User: The target is a DUF4087 domain-containing protein from Alphaproteobacteria.

Target sequence: MKGALLAMAVGLLAATSAGAAENRCGWYVNPTPGNWYLTDRDGDWWMRSQGGMEAEGFDNAPAFDEKQYVKLQPNGYGYGCACLSVDTDAANGNITRIYSGKILPLSRCRNDKALKKPE

Starting minibinder sequence: QVLKIDKSKPKQPLSREEIQQNVKFDAKLQDMLYKKKLIAESSDKKLIAKLKKEIAEERAELLEEMAKYLKANPKIAVNFADLYEEVQAVQ

The predicted pose of the binder on its target:
């Protein structure tokens, strides 16, 4: 009598319930020392606020490119255009984590009529 | 005149409008700090005197404006405490 062995393939599903990273593009703004935000088509997304929150992985945020930068202050604070890979808290308008980012030509944001320019 | 802010309180999540107000106050501080830099780099006595007068006037106006705002918004005053101290320290 030959017994058939039922091979159970137990697949280990490494289901990560971590939220999927979002790619958000828009005005990437540092208007004053402690304040950083991204303005995209959905609104303002705070990355760091003075006396308040700071996104995990804030050091992963891209450095500004001087050729793709607009000054808001005489001392050099201002904005550029960027895409960021992030997690968000939409209820509070916050970026909670920054994975990476890339500076874009200013024209990418200037030509997007859905974006409000930083003041 | 001098507002005292309890810095041991936990910082609050700020609304969009409250963050924008913080940015407006900080921009005024940064303007005064830039003028201090110009003073430090100048040997022009007339320019130095003019900038010192402007800083003194702007500092007084900003402190008054911040105190009024923070008294009206006591729940978030702790979030502005460091900025308020920086403005007080401008000389």
């Amino acid at each position: 009598m030959k017994g058939a062995l039922l091979a159970m393939a137990v697949g280990l599903l490494a289901a990560t319930s971590a939220g999927a990273a979002e790619n958000r593009c828009g005005w990437y703004v540092n208007p004053t020392p402690g304040n950083w935000y991204l303005t995209d088509r959905d609104g303002d997304w705070w990355m760091r606020s003075q006396g308040g929150m700071e996104a995990e992985g804030f050091d992963n945020a891209p450095a500004f490119d001087e050729k793709q930068y607009v000054k808001l202050q005489p001392n050099g604070y201002g904005y550029g255009c960027a895409c960021l890979s992030v997690d968000t808290d939409a209820a509070n308008g916050n970026i909670t984590r920054i994975y990476s980012g890339k500076i874009l030509p200013l024209s990418r944001c200037r030509n997007d009529k859905a974006l409000k320019k930083p003041e | 005149q001098v507002l005292k802010i309890d810095k041991s309180k936990p910082k609050q999540p700020l609304s969009r409008e409250e963050i924008q107000q913080n940015v407006k106050f900080d921009a005024k501080l940064q303007d005064m700090l830039y003028k201090k830099k110009l003073i430090a780099e100048s040997s022009d006595k007339k320019l130095i005197a003019k900038l010192k007068k402007e800083i003194a006037e702007e500092r007084a106006e900003l402190l008054e404006e911040m105190a009024k705002y923070l008294k009206a918004n006591p729940k978030i005053a702790v979030n502005f405490a460091d900025l308020y101290e920086e403005v007080q320290a401008v000389q």

Model: All structures and outcomes here are computed, and none has been confirmed by experiment.

User: If a variant with Q20K and A27V were built, would it be expected to beat the starting design at binding?

Model: Most likely, yes. Both replacements sit in the binder's first helix. Ala27 only grazes the target's Thr32 and Gln73, whereas the larger Val27 rests against Gln73. Gln20 brushes the target's Asp44, and Lys20 finds no steady partner. Valine filling a gap is a plausible cause, but this trial cannot separate the two. The variant becomes the parent, the design that further replacements build on.

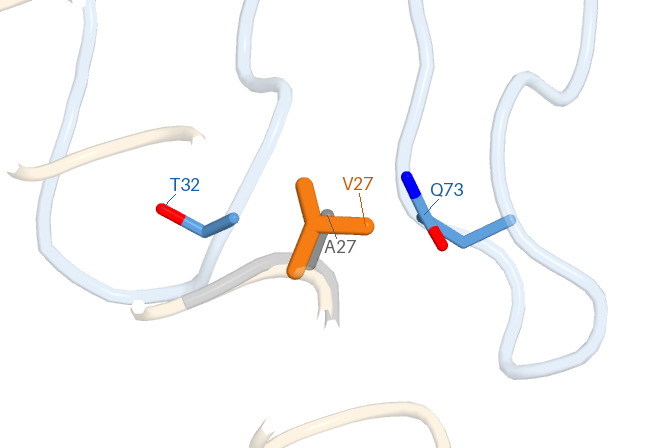
A27V near the target's Thr32 and Gln73, with the old side chain in gray, the new one in orange and target residues in blue. Throughout, dashed lines are the polar contacts of just the one model drawn; the text goes by what most predictions agree on, which may be fewer bonds.

User: How does predicted affinity change with I19K?

Model: It rises sharply. Ile19, in the first helix, lies against the target's Trp46 and Ser49. Lysine keeps both contacts and adds hydrogen bonds to the target's Asn94 and the backbone of Asn92. The binder's Lys20 also forms a salt bridge with the target's Asp44. The site appears to suit a long carbon chain with a hydrogen bond donor at its tip. Lys19 joins the parent.

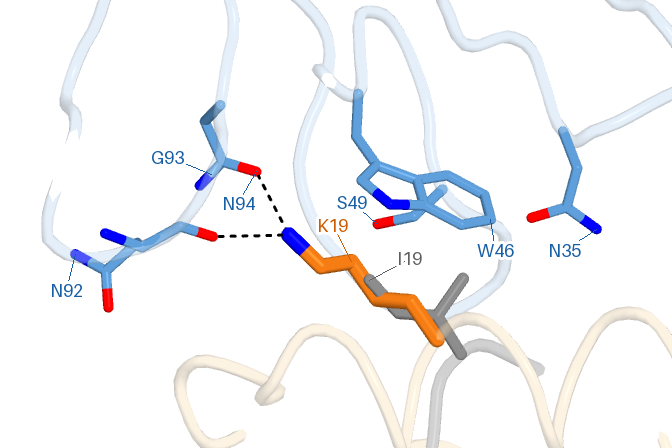
I19K among the target's Trp46, Ser49, Asn92 and Asn94.

User: True or false: the Q30M variant is predicted to bind less tightly than the parent.

Model: True, and by a wide margin. Further along the same helix, Gln30 sits against the target's loop residues Thr32 and Pro33, while methionine keeps only Pro33. A polar amide may suit this loop better, although the lost contact hardly explains so large a drop. Gln30 stays.

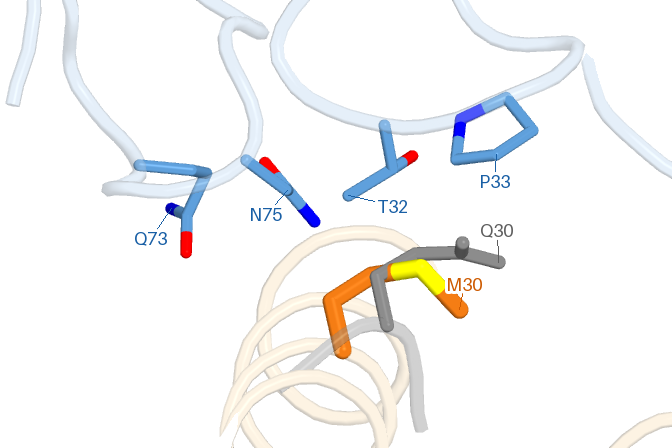
Q30M beside the target's Thr32 and Pro33.

User: Does the R16K variant retain, exceed or fall short of the parent's predicted binding?

Model: It retains it. Arg16, early in the first helix, donates a hydrogen bond to the backbone of the target's Asp44 and leans on Gly93. Lysine keeps the positive charge but only skims Asp44, so arginine's particular contacts seem dispensable. With nothing gained, the parent keeps Arg16.

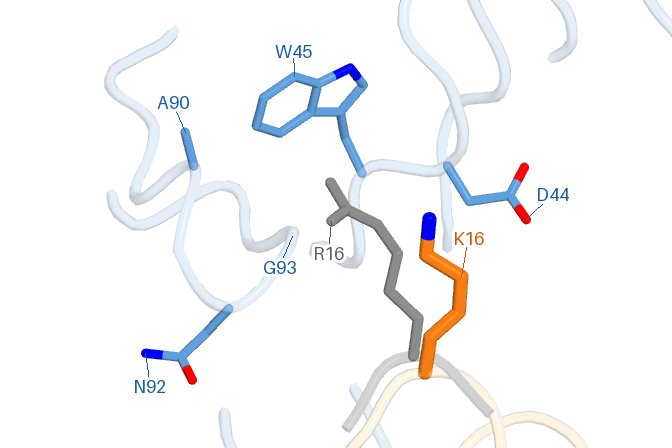
R16K near the target's Asp44 and Gly93.

User: After K11Y, does the modelled binding go down?

Model: No, it stays level. Lys11 lies in the binder loop before the first helix and rests on the target's Gly51. Tyrosine does the same, which suggests that this contact needs neither a charge nor a ring. Lys11 remains.

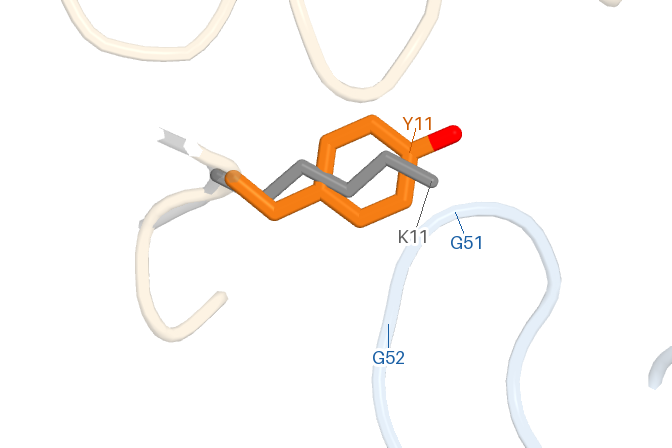
K11Y next to the target's Gly51 and Gly52.

User: Which better describes the V23E variant in the predictions, a stronger binder than the parent or a weaker one?

Model: Neither; it binds equivalently. Val23, in the first helix, nestles against the target's Pro31, Asn35 and Trp46. Glutamate keeps Pro31 and trades the other two for contact and a hydrogen bond with Tyr37. The binder's Asn22 also loses its hydrogen bond to Asn35. Gains and losses may cancel, and Val23 is kept.

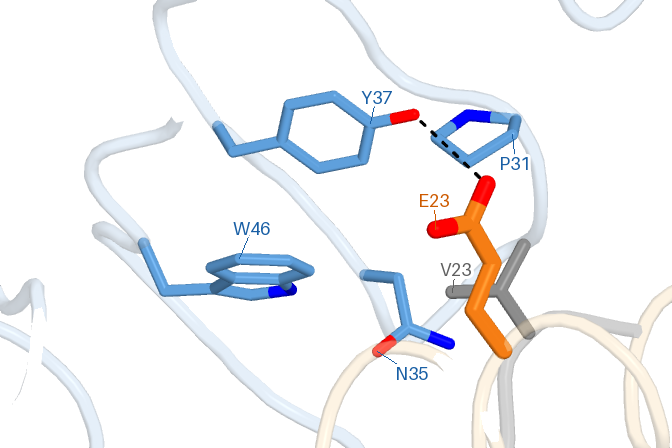
V23E among the target's Pro31, Asn35, Tyr37 and Trp46.

User: Would a variant with Q30D and E86D be expected to beat the parent?

Model: Probably not; it would fall far short. The shorter Asp30 only skirts the target's Thr32, Pro33 and Asn75. In the binder's third helix, Asp86 loses the faint contact that Glu86 makes with the target's Gln50. The binder's Asp26 gains a hydrogen bond to Asn35, but its Val23 leaves Trp46. Given the methionine result, position 30 is the likelier cause, though it is not isolated here. Neither replacement is kept.

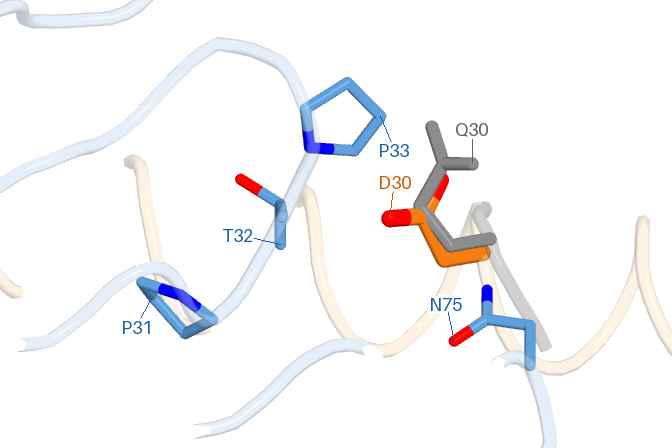
Q30D near the target's Thr32, Pro33 and Asn75.

User: What happens to predicted affinity with K20Q?

Model: It holds steady. The binder's Lys20 forms a salt bridge with the target's Asp44 and lies against Trp46. Glutamine keeps the Trp46 contact and offers Asp44 a hydrogen bond, so a neutral donor appears sufficient. This also hints that Val27 drove the first trial's gain, though the parent has changed since. Lys20 stays.

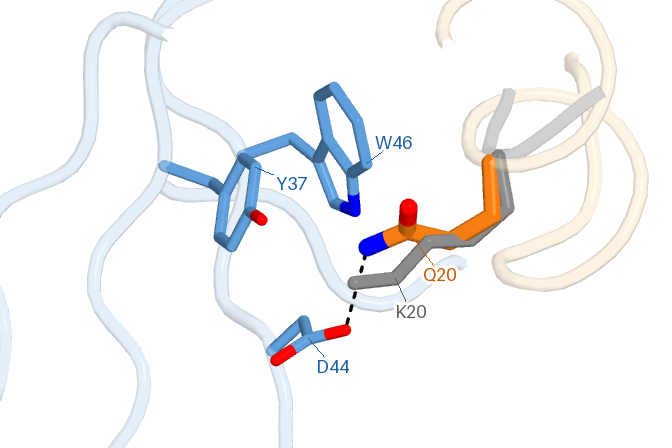
K20Q beside the target's Asp44 and Trp46.

User: True or false: with R16D and K19E, the binder is predicted to bind less tightly than the parent.

Model: True, far less tightly. The variant cannot be placed reliably on the target, so its contacts are unknown. In the parent, Arg16 and Lys19 donate hydrogen bonds to the target's Asp44, Asn92 and Asn94. Carboxylates normally cannot do that, and Asp44 may repel them. Either reversal or both could be responsible, and both are dropped.

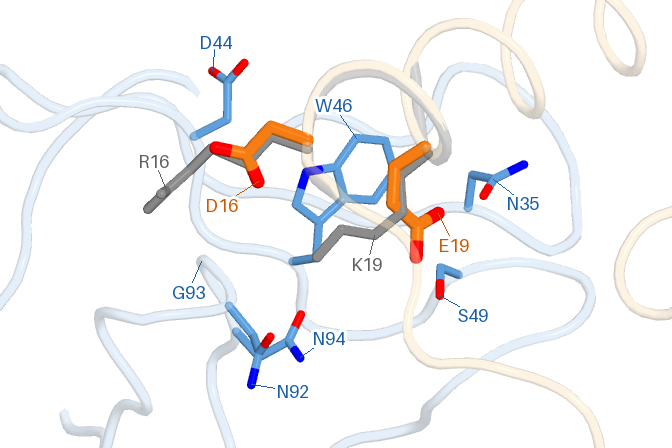
K19E and R16D laid onto the parent's pose, near the target's Asp44, Trp46, Asn92 and Asn94.

User: Does K19L retain, exceed or fall short of the parent's predicted binding?

Model: It falls short. Leucine still touches the target's Trp46 but gives up Ser49 and the hydrogen bonds to Asn92 and Asn94. The binder's Asn22 also loses its bond to Asn35. As with the original isoleucine, a purely hydrophobic side chain seems to supply only part of what this site favors. Lys19 remains.

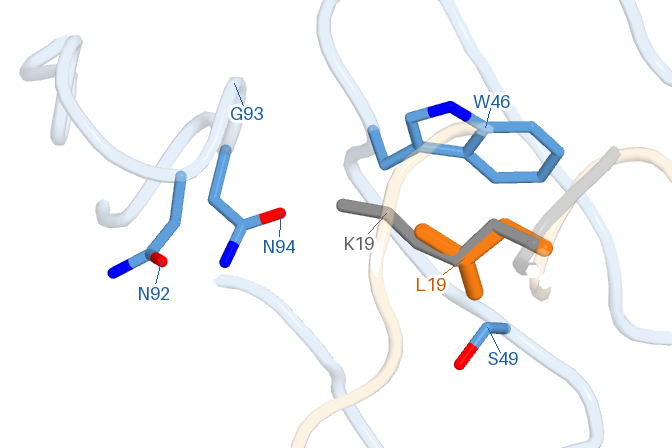
K19L among the target's Trp46, Ser49, Asn92 and Asn94.

User: Does computed binding drop after K20R?

Model: No, it is about the same. Arginine reproduces lysine's salt bridge to the target's Asp44 and its contact with Trp46. Lysine, glutamine and arginine are all long donors, which may be why they are interchangeable here. The parent is unchanged.

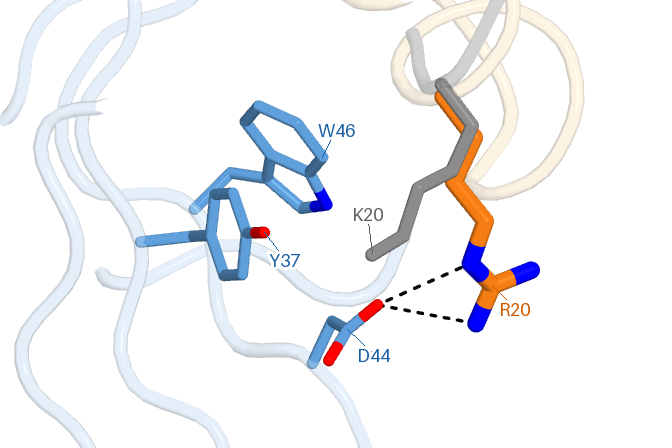
K20R beside the target's Asp44 and Trp46.

User: Is the N22I variant a stronger or a weaker binder than the parent, as modelled?

Model: A stronger one. Asn22, in the first helix, forms hydrogen bonds with the target's Asn35 and the backbone of Gln50. Isoleucine gives up both and settles against Gln50. Nearby, the binder's Asp26 gains contact and a hydrogen bond with Gln50, and its Lys20 reaches the target's Tyr37. The closer fit apparently outweighs the lost bonds. Ile22 joins the parent.

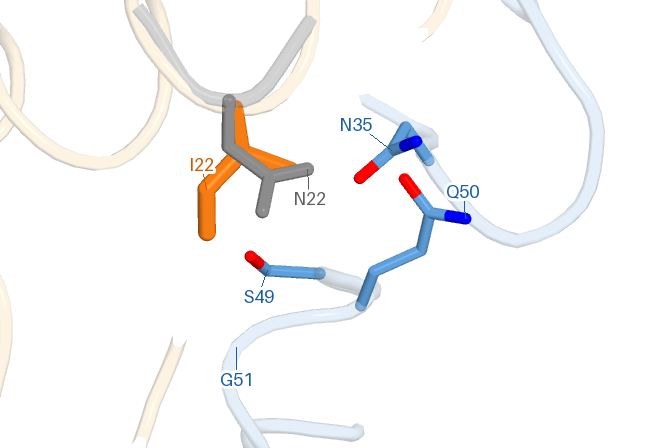
N22I near the target's Asn35 and Gln50.

User: If the N79H variant were built, would it be expected to outdo the parent?

Model: Probably not; it would fall short. Asn79, in the binder's third helix, makes a hydrogen bond to the backbone of the target's Gly51. Histidine scarcely meets that residue, and the binder's Asp26 no longer presses against Gln50. The ring may lack the geometry to replace the small amide. Asn79 stays.

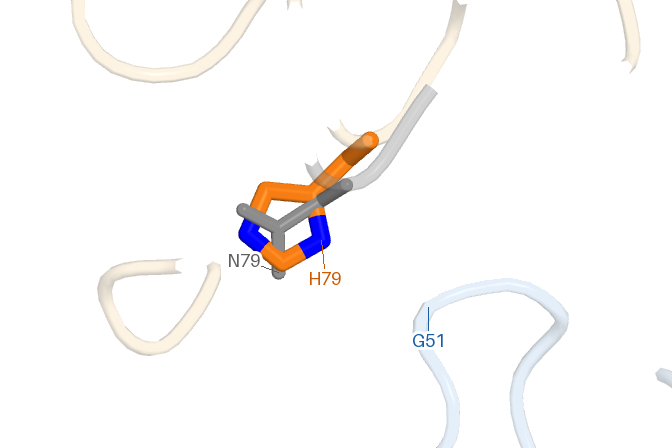
N79H next to the target's Gly51.

User: Describe the change in predicted affinity with L14N.

Model: It falls. Leu14, in the loop before the first helix, only brushes the target's Gly51 and Asn92. Asparagine sits closer against Gly51, while the binder's Lys11 gains a hydrogen bond to the Gln50 backbone and its Arg16 meets Asn92. However, the binder's Lys20 leaves Tyr37 and Trp46, and its Asn79 loses the Gly51 bond. Leucine may help position these other residues, and it is kept.

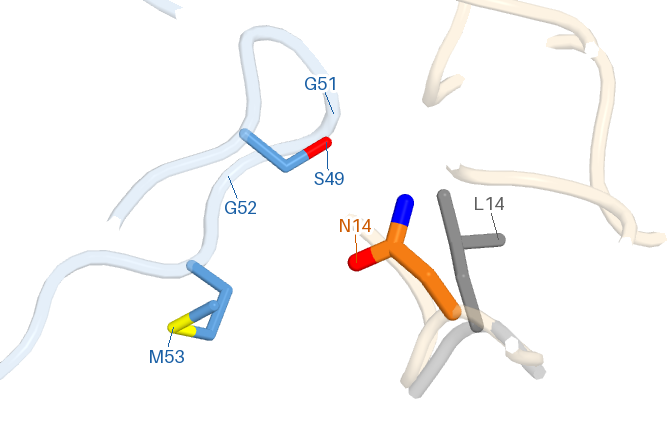
L14N near the target's Ser49, Gly51 and Gly52.

User: True or false: D26Y with Q30W gives weaker predicted binding than the parent.

Model: True, much weaker. Asp26, in the first helix, touches and forms hydrogen bonds with the target's Thr32 and Gln50. Tyrosine keeps only the contact with Gln50, while Trp30 still lies on Thr32 and Pro33. The binder's Lys19, Lys20 and Val27 lose the target's Ser49, Tyr37 and Gln73, respectively. The bulky rings may displace the helix, but their separate effects are unknown. Neither is carried forward.

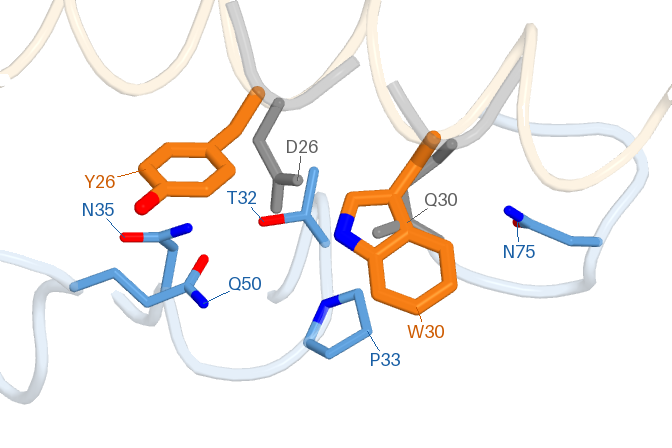
D26Y and Q30W near the target's Thr32, Pro33 and Gln50.

User: Does the N79I variant retain, exceed or fall short of the parent's computed binding?

Model: It falls far short. Isoleucine's side chain cannot form a hydrogen bond to the target's Gly51, and it only grazes that residue and Gln50. The binder's Arg16 also loses its bond to the Asp44 backbone, and its Asp26 loosens against Gln50. As the histidine result suggests, the amide may anchor the third helix. Asn79 remains.

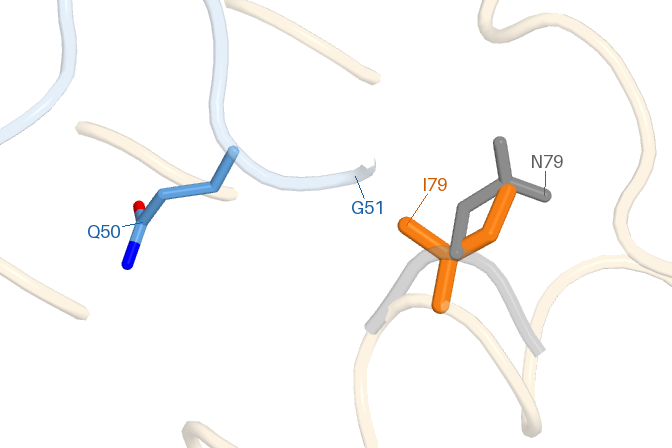
N79I beside the target's Gln50 and Gly51.

User: After V23I and N79F together, does predicted binding go down?

Model: Yes, it goes down. Ile23 keeps valine's contacts with the target's Pro31, Asn35 and Trp46 and adds Tyr37, which the binder's Lys20 loses. Phe79 rests on the target's Gly51 without the hydrogen bond. That loss fits the other trials at position 79, but Ile23's own effect is unresolved. The parent stands.

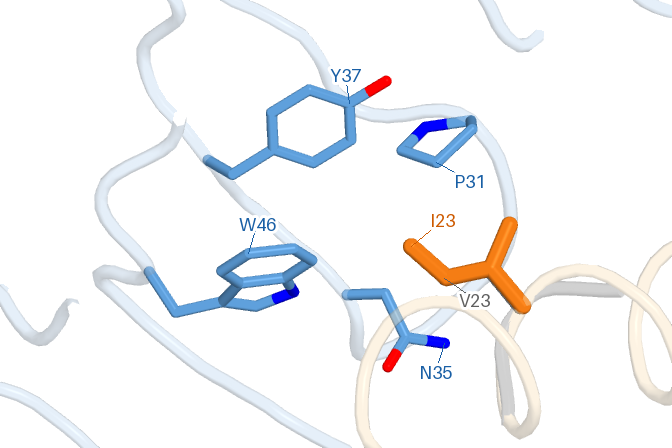
V23I among the target's Pro31, Asn35, Tyr37 and Trp46.

User: Which design is best overall, and what does this target want from a binder?

Model: The best carries I19K, Q20K, N22I and A27V. It is predicted to bind far better than the start, with a confidently modelled interface.

Final sequence: QVLKIDKSKPKQPLSREEKKQIVKFDVKLQDMLYKKKLIAESSDKKLIAKLKKEIAEERAELLEEMAKYLKANPKIAVNFADLYEEVQAVQ

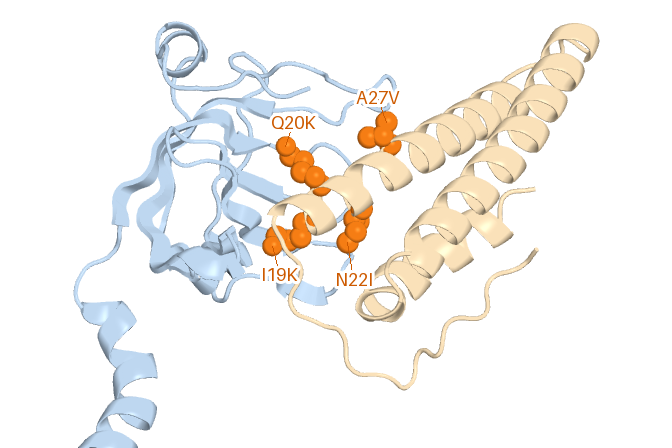
The final complex, with the target in pale blue, the binder in pale orange and the side chains that differ from the start as orange spheres.

The predictions favor an interface carried by the binder's first helix, with support from the third. The clearest preferences are lysine at 19, lying on the target's Trp46 while bonding to Asn92 and Asn94, glutamine at 30 against Thr32 and Pro33, and asparagine at 79 bonding to the Gly51 backbone. They also favor isoleucine at 22 against Gln50, leucine over asparagine at 14 and, less certainly, valine at 27 and aspartate at 26. The binder's Tyr34 touches the target's Pro74 and Asn75 but is untested.

There is more freedom at binder position 20, which takes long donors, at 16, which takes either arginine or lysine, and at 11 and 23. The predictions argue against purely hydrophobic side chains at 19 or 79, losing either amide at 30 or 79, paired acidic residues at 16 and 19, and paired bulky rings at 26 and 30.